# Interface changes in a minibinder against a DUF1573 domain-containing protein

Target sequence: MRNFFAIILVFTFGFLSHAQSGAKIEFTAKDNTIDYGTVSKNDDSGIRSFEFTNTGNEPLIIKEVKSSCGCTVPTKPTDPILPGKMGKIDVKYNMNPGPIRKTITVESNAINYEGGMVPLKIKGTVVAPEEVNMMEKKKSLPSN

Starting minibinder, 64 residues: SHMLYKIKQKLKKGGVKKQELYRMKMDVLQFLDEAENPNSGASPADIATARALLAEVEELIKQQ

Backbone model:
């Protein structure tokens, strides 16, 4: 009896949340973050794709995508993304050696973010080509 | 801190629409997040200014 009531409450709460009118944006990347890992300019273009779905019931509009210094946005949707449809935003990091820690701000009409403003993050580390060469050289040294 | 100066001047003039306040909030939050990187070069004064601007922008959003 008590467990049956708890199950019903969870189920009905979920339906109420889904009933909101408006566009909603949900990114595939956990915490709206893409981790480059450890990469180098020689082996990595610096391009990553933030894929998303319009999980709302109205057309999703991407109004602007603003990147910080060191990033560009080569591709973003120019047409509305209809309910249930997917889109993507491509970002390109400049691949300068050192830590990656940048935010890309998406301005949209999504109602599930304050003002429709969605923060996307990239993180990682870029190693200089000479460091990669040192690691490869050390790994390949003959045992004799 | 050219961005922080521009925000400060716009807030001083007043009449900033709610959508512009949201953009300002995101710009200031981005500055503060990137300033956590010790190689960012952000000065303590700029960080303090950004925090004060964030508080002011958040208050203005609540009033609208």
């Amino acid at each position: 009896m008590r467990n049956f009531f708890a199950i019903i409450l969870v189920f009905t709460f979920g339906f109420l949340s889904h009933a909101q009118s408006g566009a909603k944006i949900e990114f595939t990347a956990k915490d709206n973050t893409i981790d480059y890992g450890t990469v180098s300019k020689n082996d990595d273009s610096g391009i990553r794709s933030f894929e998303f779905t319009n999980t709302g019931n109205e057309p999703l509009i991407i109004k602007e995508v603003k990147s910080s210094c060191g990033c560009t946005v080569p591709t973003k949707p120019t047409d509305p993304i209809l309910p249930g449809k997917m889109g993507k935003i491509d970002v390109k990091y400049n691949m300068n050696p050192g830590p990656i820690r940048k935010t890309i701000t998406v301005e949209s009409n999504a109602i599930n973010y304050e003002g429709g403003m969605v923060p996307l993050k990239i993180k990682g580390t870029v190693v200089a080509p000479e460091e990669v060469n040192m690691m490869e050289k050390k790994k390949s040294l003959p045992s004799n | 801190s050219h961005m922080l100066y521009k925000i400060k001047q716009k807030l001083k003039k007043g009449g900033v629409k709610k959508q512009e306040l949201y953009r300002m909030k995101m710009d200031v939050l981005q500055f503060l997040d990137e300033a956590e990187n010790p190689n960012s070069g952000a000065s303590p004064a700029d960080i303090a200014t950004a925090r004060a601007l964030l508080a002011e922008v958040e208050e203005l959003i609540k009033q609208q």

The site on this DUF1573 domain-containing protein lies mostly on strands. Target residues T103, T105, M117 and P119 form an uncharged middle, bordered by acidic E107 and basic K66, R101 and K121. Target loops add S68, E114 and G115. The binder lays the second of its three helices across this surface.

All structures and binding effects described here are computed, and would take experiments to confirm. Each variant is built from the current lead and compared with it, beginning with the starting design.

## Y22→H + E34→Q + E36→W

This variant underperforms badly in silico. In the lead, binder Y22 rests against target E114 and G115, binder E34 hydrogen-bonds to target S68, and binder E36 forms a salt bridge with target R101. The variant has no reliable placement, so its new contacts are unknown, and the starting design stays.

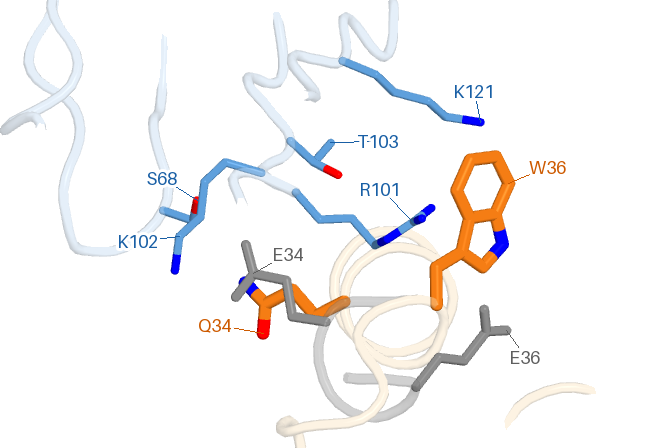
Binder E34→Q + E36→W near target S68 and R101, with old side chains gray, new ones orange and target residues blue. These views use one predicted model apiece and draw its polar contacts as dashes; the text follows the consensus of the predictions, so the two can differ.

## M26→I + D33→N

The calculation strongly disfavors this pair. Binder M26 covers target T105, M117 and P119, while binder D33 pairs with target R101. Branched isoleucine may lack methionine's flexible reach, and asparagine cannot form a salt bridge. Either could explain why no convincing complex emerges.

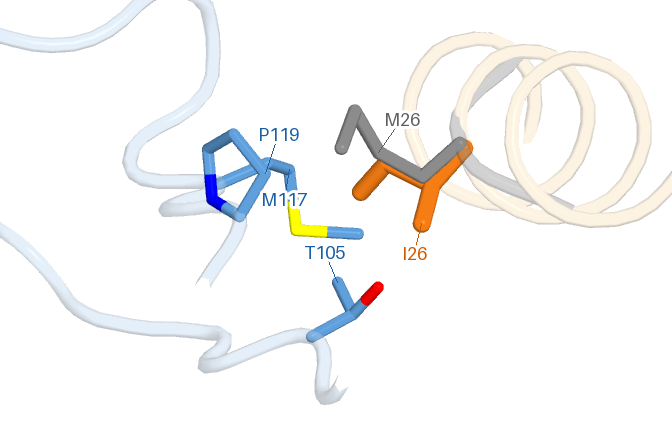
Binder M26→I, overlaid on the lead's pose, beside target T105, M117 and P119.

## Y22→S + K25→F

Binding is predicted to weaken sharply. Both binder residues engage the same target loop, Y22 by lying against E114 and G115, and K25 through a salt bridge to E114. Serine gives up the broad ring and phenylalanine the charge, plausibly releasing that loop and leaving the binder's position uncertain.

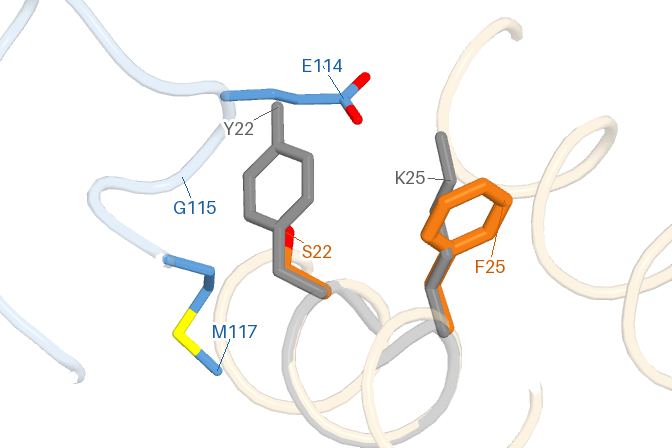
Binder Y22→S + K25→F, overlaid on the lead's pose, near target E114 and G115.

## D27→K + D33→H

In silico, this variant falls far behind the lead and has no dependable pose. Binder D27 and D33 form salt bridges with target K66 and R101, respectively. Lysine would set like charges together, while a mostly neutral histidine is probably a poor substitute for an acid facing arginine.

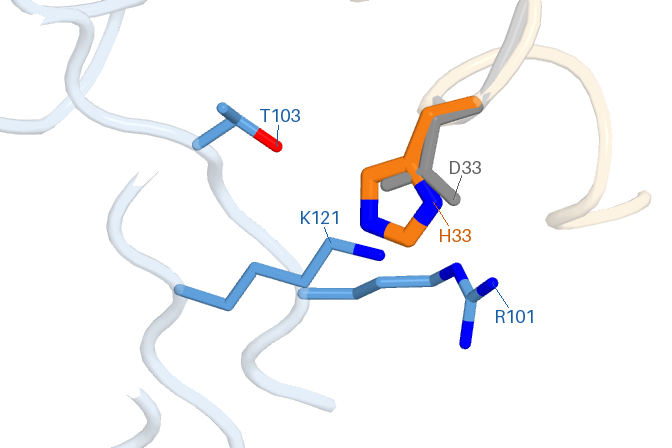
Binder D33→H, overlaid on the lead's pose, near target R101 and K121.

## K25→F + D27→N + E36→A

These changes are heavily disfavored by the calculation. They neutralize the binder's salt-bridge partners for target E114, K66 and R101, in that order. Losing charge pairing along so much of helix 2 may be why the docking becomes uncertain, though the individual costs cannot be separated.

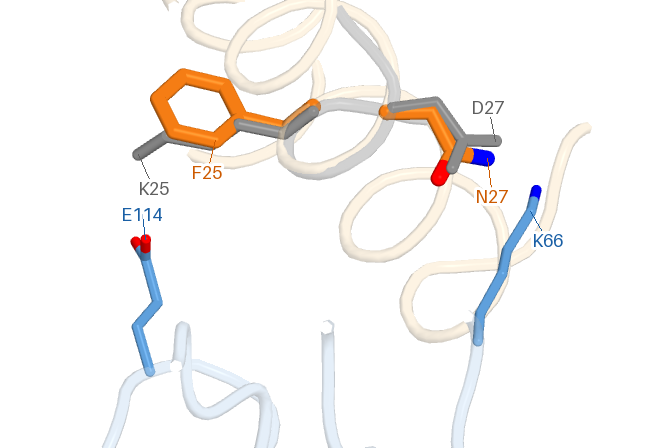
Binder K25→F + D27→N, overlaid on the lead's pose, with target E114 and K66.

## Q9→E + Q19→K + I61→L

A large loss of binding is predicted, with no trustworthy new contacts. Binder Q19 hydrogen-bonds to target E107 and the backbone of target G115. Binder Q9, in helix 1, has no lasting contact, and I61, in helix 3, only grazes target E114. Lysine might seem suited to this acidic area, but its length and shape may not reproduce the amide's bonds. The other changes could also contribute.

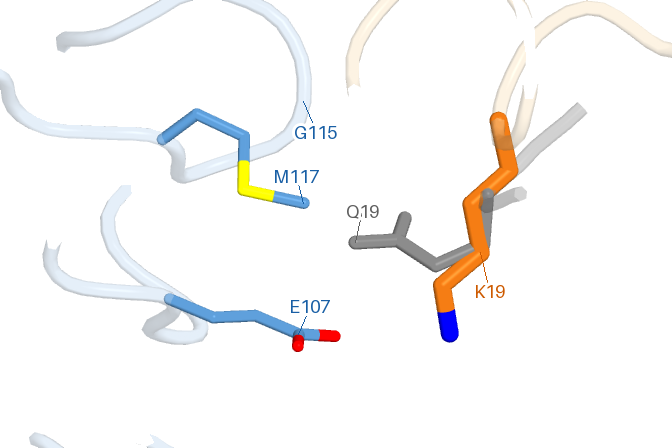
Binder Q19→K beside target E107, G115 and M117.

## Y22→H + D33→S

This pair underperforms by a wide margin in silico. Histidine offers target E114 and G115 a smaller ring than tyrosine does, and serine removes the charge facing target R101. The binder cannot be placed with confidence, perhaps because both ends of the interface are disturbed.

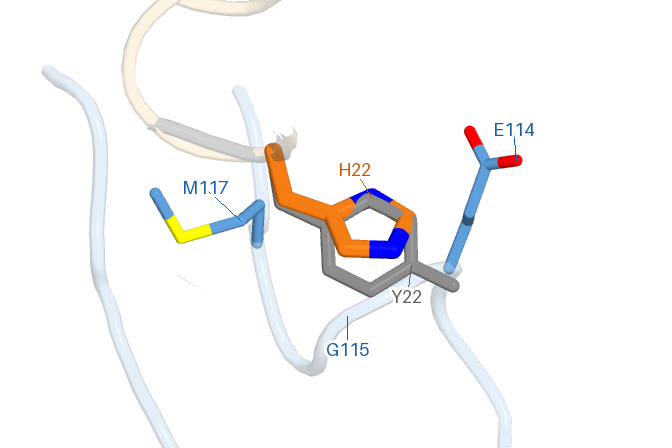
Binder Y22→H, overlaid on the lead's pose, against target E114 and G115.

## Q19→L + R23→V + E34→L

The calculation strongly disfavors these hydrophobic replacements and settles on no clear binding mode. Binder Q19 and R23 both engage target E107, by hydrogen bond and salt bridge, while binder E34 bonds to target S68. Leucine and valine side chains can make none of these bonds, probably leaving the polar partners unsatisfied.

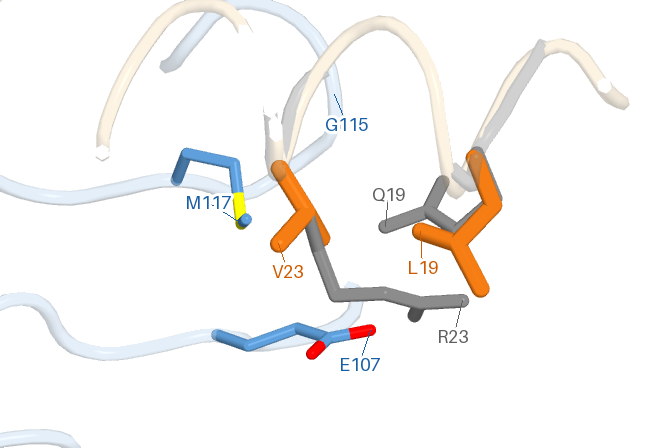
Binder Q19→L + R23→V, overlaid on the lead's pose, near target E107, G115 and M117.

## V28→D + Q30→M + E36→Q

This variant far outperforms the starting design in silico and becomes the current lead, with all three changes carried forward. Binder M30 keeps glutamine's contact with target T103 and also reaches target P119, whose nonpolar ring suits methionine. Binder Q36 holds target R101 by a hydrogen bond in place of the salt bridge. Binder position 28 makes no persistent contact before or after.

The unchanged binder E34 also settles against target T103, hydrogen-bonding to its side chain and backbone. A closer fit around this strand may explain the gain, but no single change can take the credit.

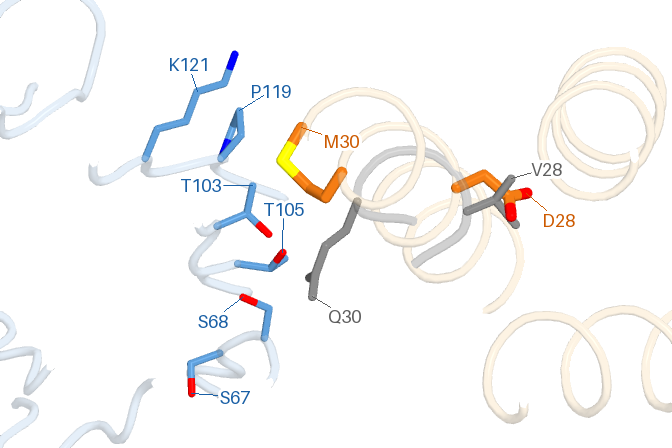
Binder Q30→M + V28→D, with target T103, T105 and P119.

## Y22→W + D27→N

Against the new lead, binding is predicted to weaken greatly, and the bound arrangement is unresolved. Tryptophan remains aromatic but may be too bulky for tyrosine's place beside target E114 and G115. Asparagine keeps aspartate's shape but loses the charge that pairs with target K66.

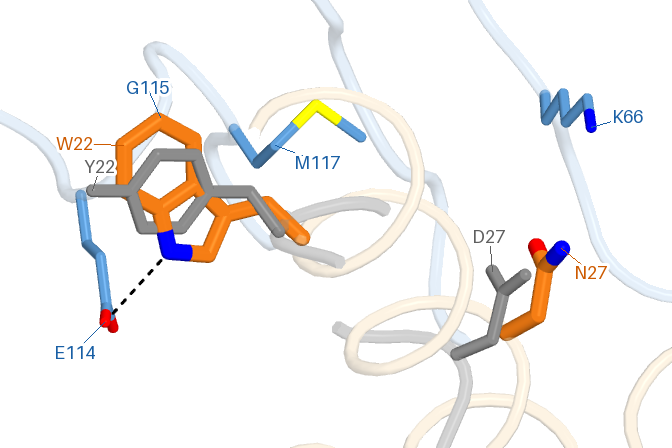
Binder Y22→W + D27→N near target E114, G115 and K66.

## Q19→D + D27→S + N37→R

This combination underperforms severely in silico, with no credible docking. Aspartate would put an acid beside target E107, where glutamine donates a hydrogen bond, and serine forfeits the salt bridge to target K66. Binder N37, in the loop after helix 2, leans on target R101, which could repel an incoming arginine.

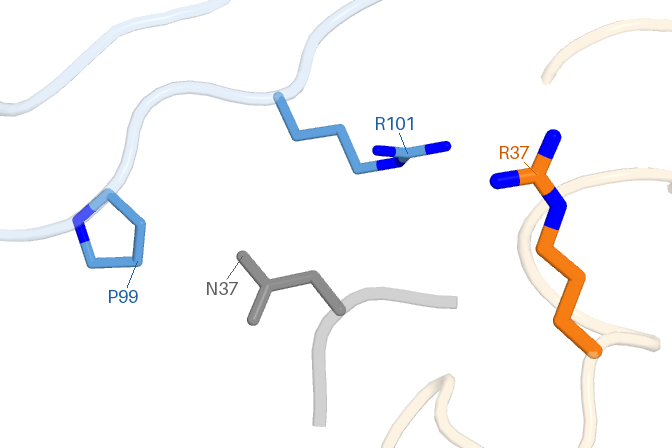
Binder N37→R, overlaid on the lead's pose, near target P99 and R101.

## R23→Q + Q36→I

The pair is strongly disfavored by the calculation. Binder R23 forms a salt bridge with target E107 and lies along target M117, a double role that the shorter, neutral glutamine is unlikely to fill. Isoleucine also lacks the amide that bonds to target R101. The new pose is too uncertain to show which loss matters more.

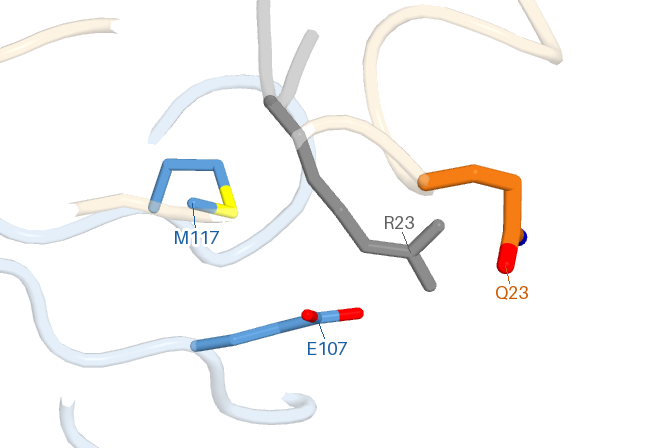
Binder R23→Q, overlaid on the lead's pose, beside target E107 and M117.

## D27→S + D28→L + M30→R

Predicted binding drops steeply, and no well-defined complex results. Serine removes the partner for target K66, while arginine would bring a long, charged side chain to where methionine meets target T103 and P119. Binder D28 has no steady partner on the target, so any effect of replacing it may be indirect.

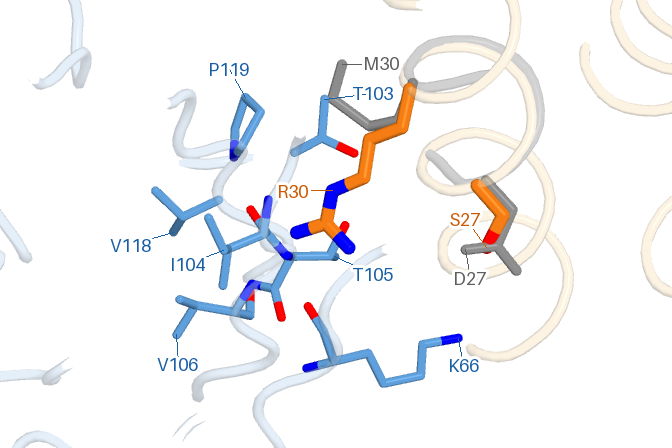
Binder M30→R + D27→S, overlaid on the lead's pose, with target K66, T103, T105 and P119.

## Y22→W + D33→M + E34→D

The lead far outperforms this variant in silico. Binder D33 now bridges to both target R101 and K121, and binder E34 contacts target S68, K102 and T103. Methionine removes the former's charge, and aspartate shortens the latter's reach. These losses, or the larger ring beside target E114, may account for the lack of a reliable pose.

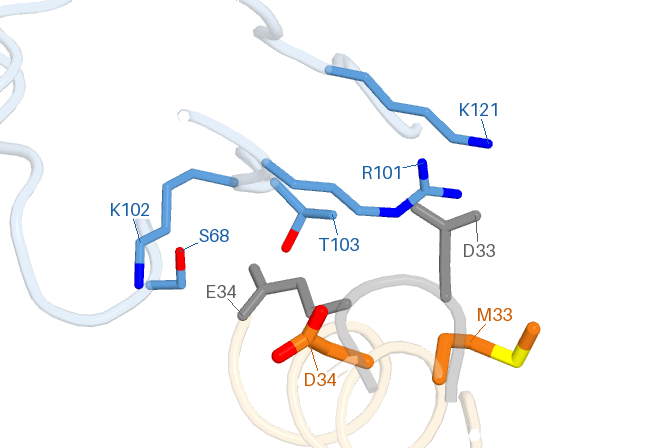
Binder D33→M + E34→D, overlaid on the lead's pose, near target S68, R101, T103 and K121.

## N37→G + N39→Q

The calculation favors these loop changes, and both pass into the current lead. Binder N39 only brushes target P99, whereas the longer Q39 rests against it. Binder G37 keeps just a trace of asparagine's contact with target R101, and binder Q36 loses its hydrogen bond to that arginine. Glycine's flexibility may let the loop settle toward the proline, although neither change is tested alone.

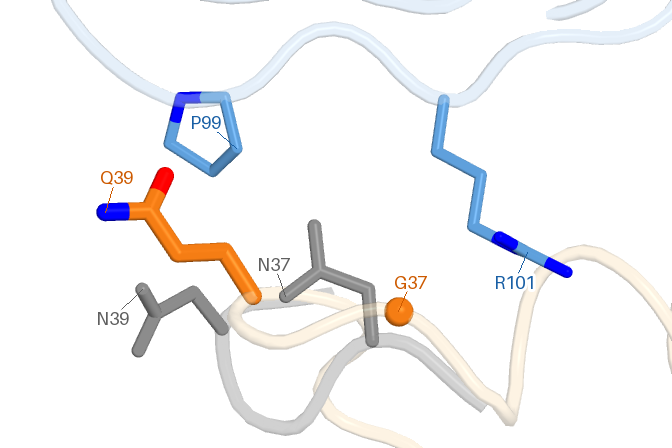
Binder N37→G + N39→Q beside target P99 and R101.

## K8→R + M30→A

This pair is predicted to strengthen binding, and the variant becomes the current lead. Binder position 8, in helix 1, has no sustained target contact with either side chain. Binder A30 still touches target T103 but no longer reaches target P119. Binder E34 loses its side-chain contacts with target T103, keeping the bond to its backbone.

The contacts do not explain the gain. Alanine's small size and preference for helices might help, but so might the arginine.

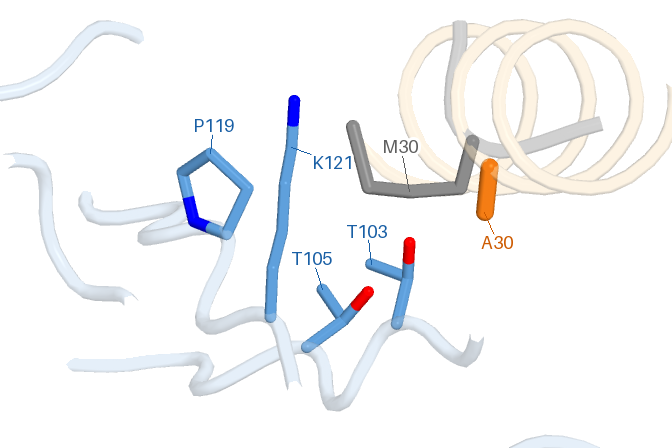
Binder M30→A near target T103, T105 and P119.

## R23→Q + K25→Y + G37→Y

The calculation disfavors this variant by a large margin and cannot place it reliably. Binder R23 and K25 supply the positive charges facing target E107 and E114, and both replacements are neutral. Tyrosine at binder position 37 may also crowd or stiffen the loop near target R101.

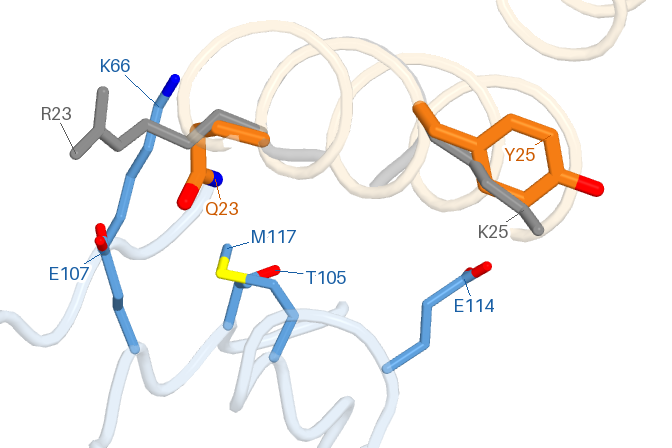
Binder K25→Y + R23→Q, overlaid on the lead's pose, with target E107, E114 and M117.

## Y22→D + A30→E

Much weaker binding is predicted, and the binder's orientation becomes doubtful. Aspartate replaces the ring beside target E114 with a like charge. Glutamate puts a larger, charged group where alanine meets target T103. Repulsion and the cost of burying a charge are both plausible causes, and the lead is unchanged.

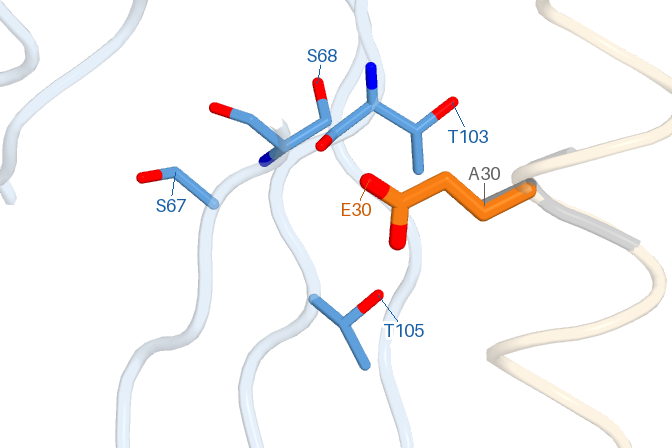
Binder A30→E, overlaid on the lead's pose, near target S68, T103 and T105.

## The final design

The best design overall carries K8→R + V28→D + Q30→A + E36→Q + N37→G + N39→Q. It far outperforms the starting design in silico, and its interface is predicted with confidence.

Final sequence: SHMLYKIRQKLKKGGVKKQELYRMKMDDLAFLDEAQGPQSGASPADIATARALLAEVEELIKQQ

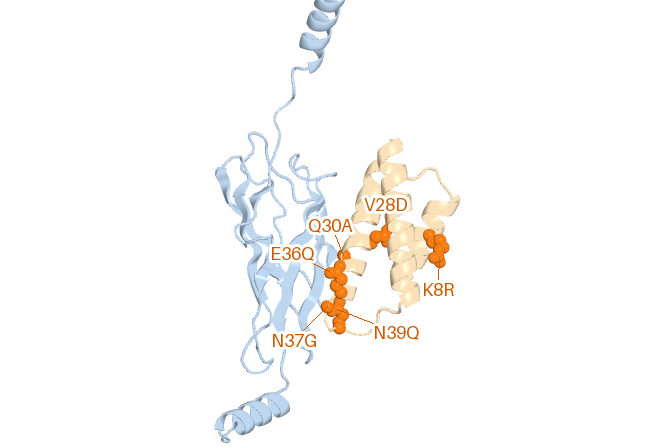
The whole final complex, with the target pale blue, the binder pale orange and side chains that differ from the start as orange spheres.

## What this target wants from a binder

The predictions favor a helix whose charges complement those of the site. At the acidic end, that means an amide at binder position 19 for target E107 and G115, tyrosine at binder 22 against the target's E114–G115 loop, and basic binder residues 23 and 25 for target E107 and E114. Further along, they favor aspartates at binder 27, facing target K66, and binder 33, facing target R101 and K121. Glutamate at binder 34 reaches target S68 and the backbone of target T103.

In the middle, the favored side chains are nonpolar: binder M26 over target T105, M117 and P119, and alanine or methionine at binder 30 against target T103. Beyond the helix, the favored binder loop has glycine at 37, with P38 and Q39 against target P99. Binder position 36 can be a neutral glutamine and need not bond to target R101.

The calculations argue against neutralizing or reversing the charges at binder positions 23, 25, 27 and 33, swapping polar contacts for hydrophobic side chains, or placing a charge at binder 30. Even conservative replacements of binder Y22, M26 and E34 appear only in strongly disfavored variants. Because every variant combines changes, these preferences for individual positions remain inferences.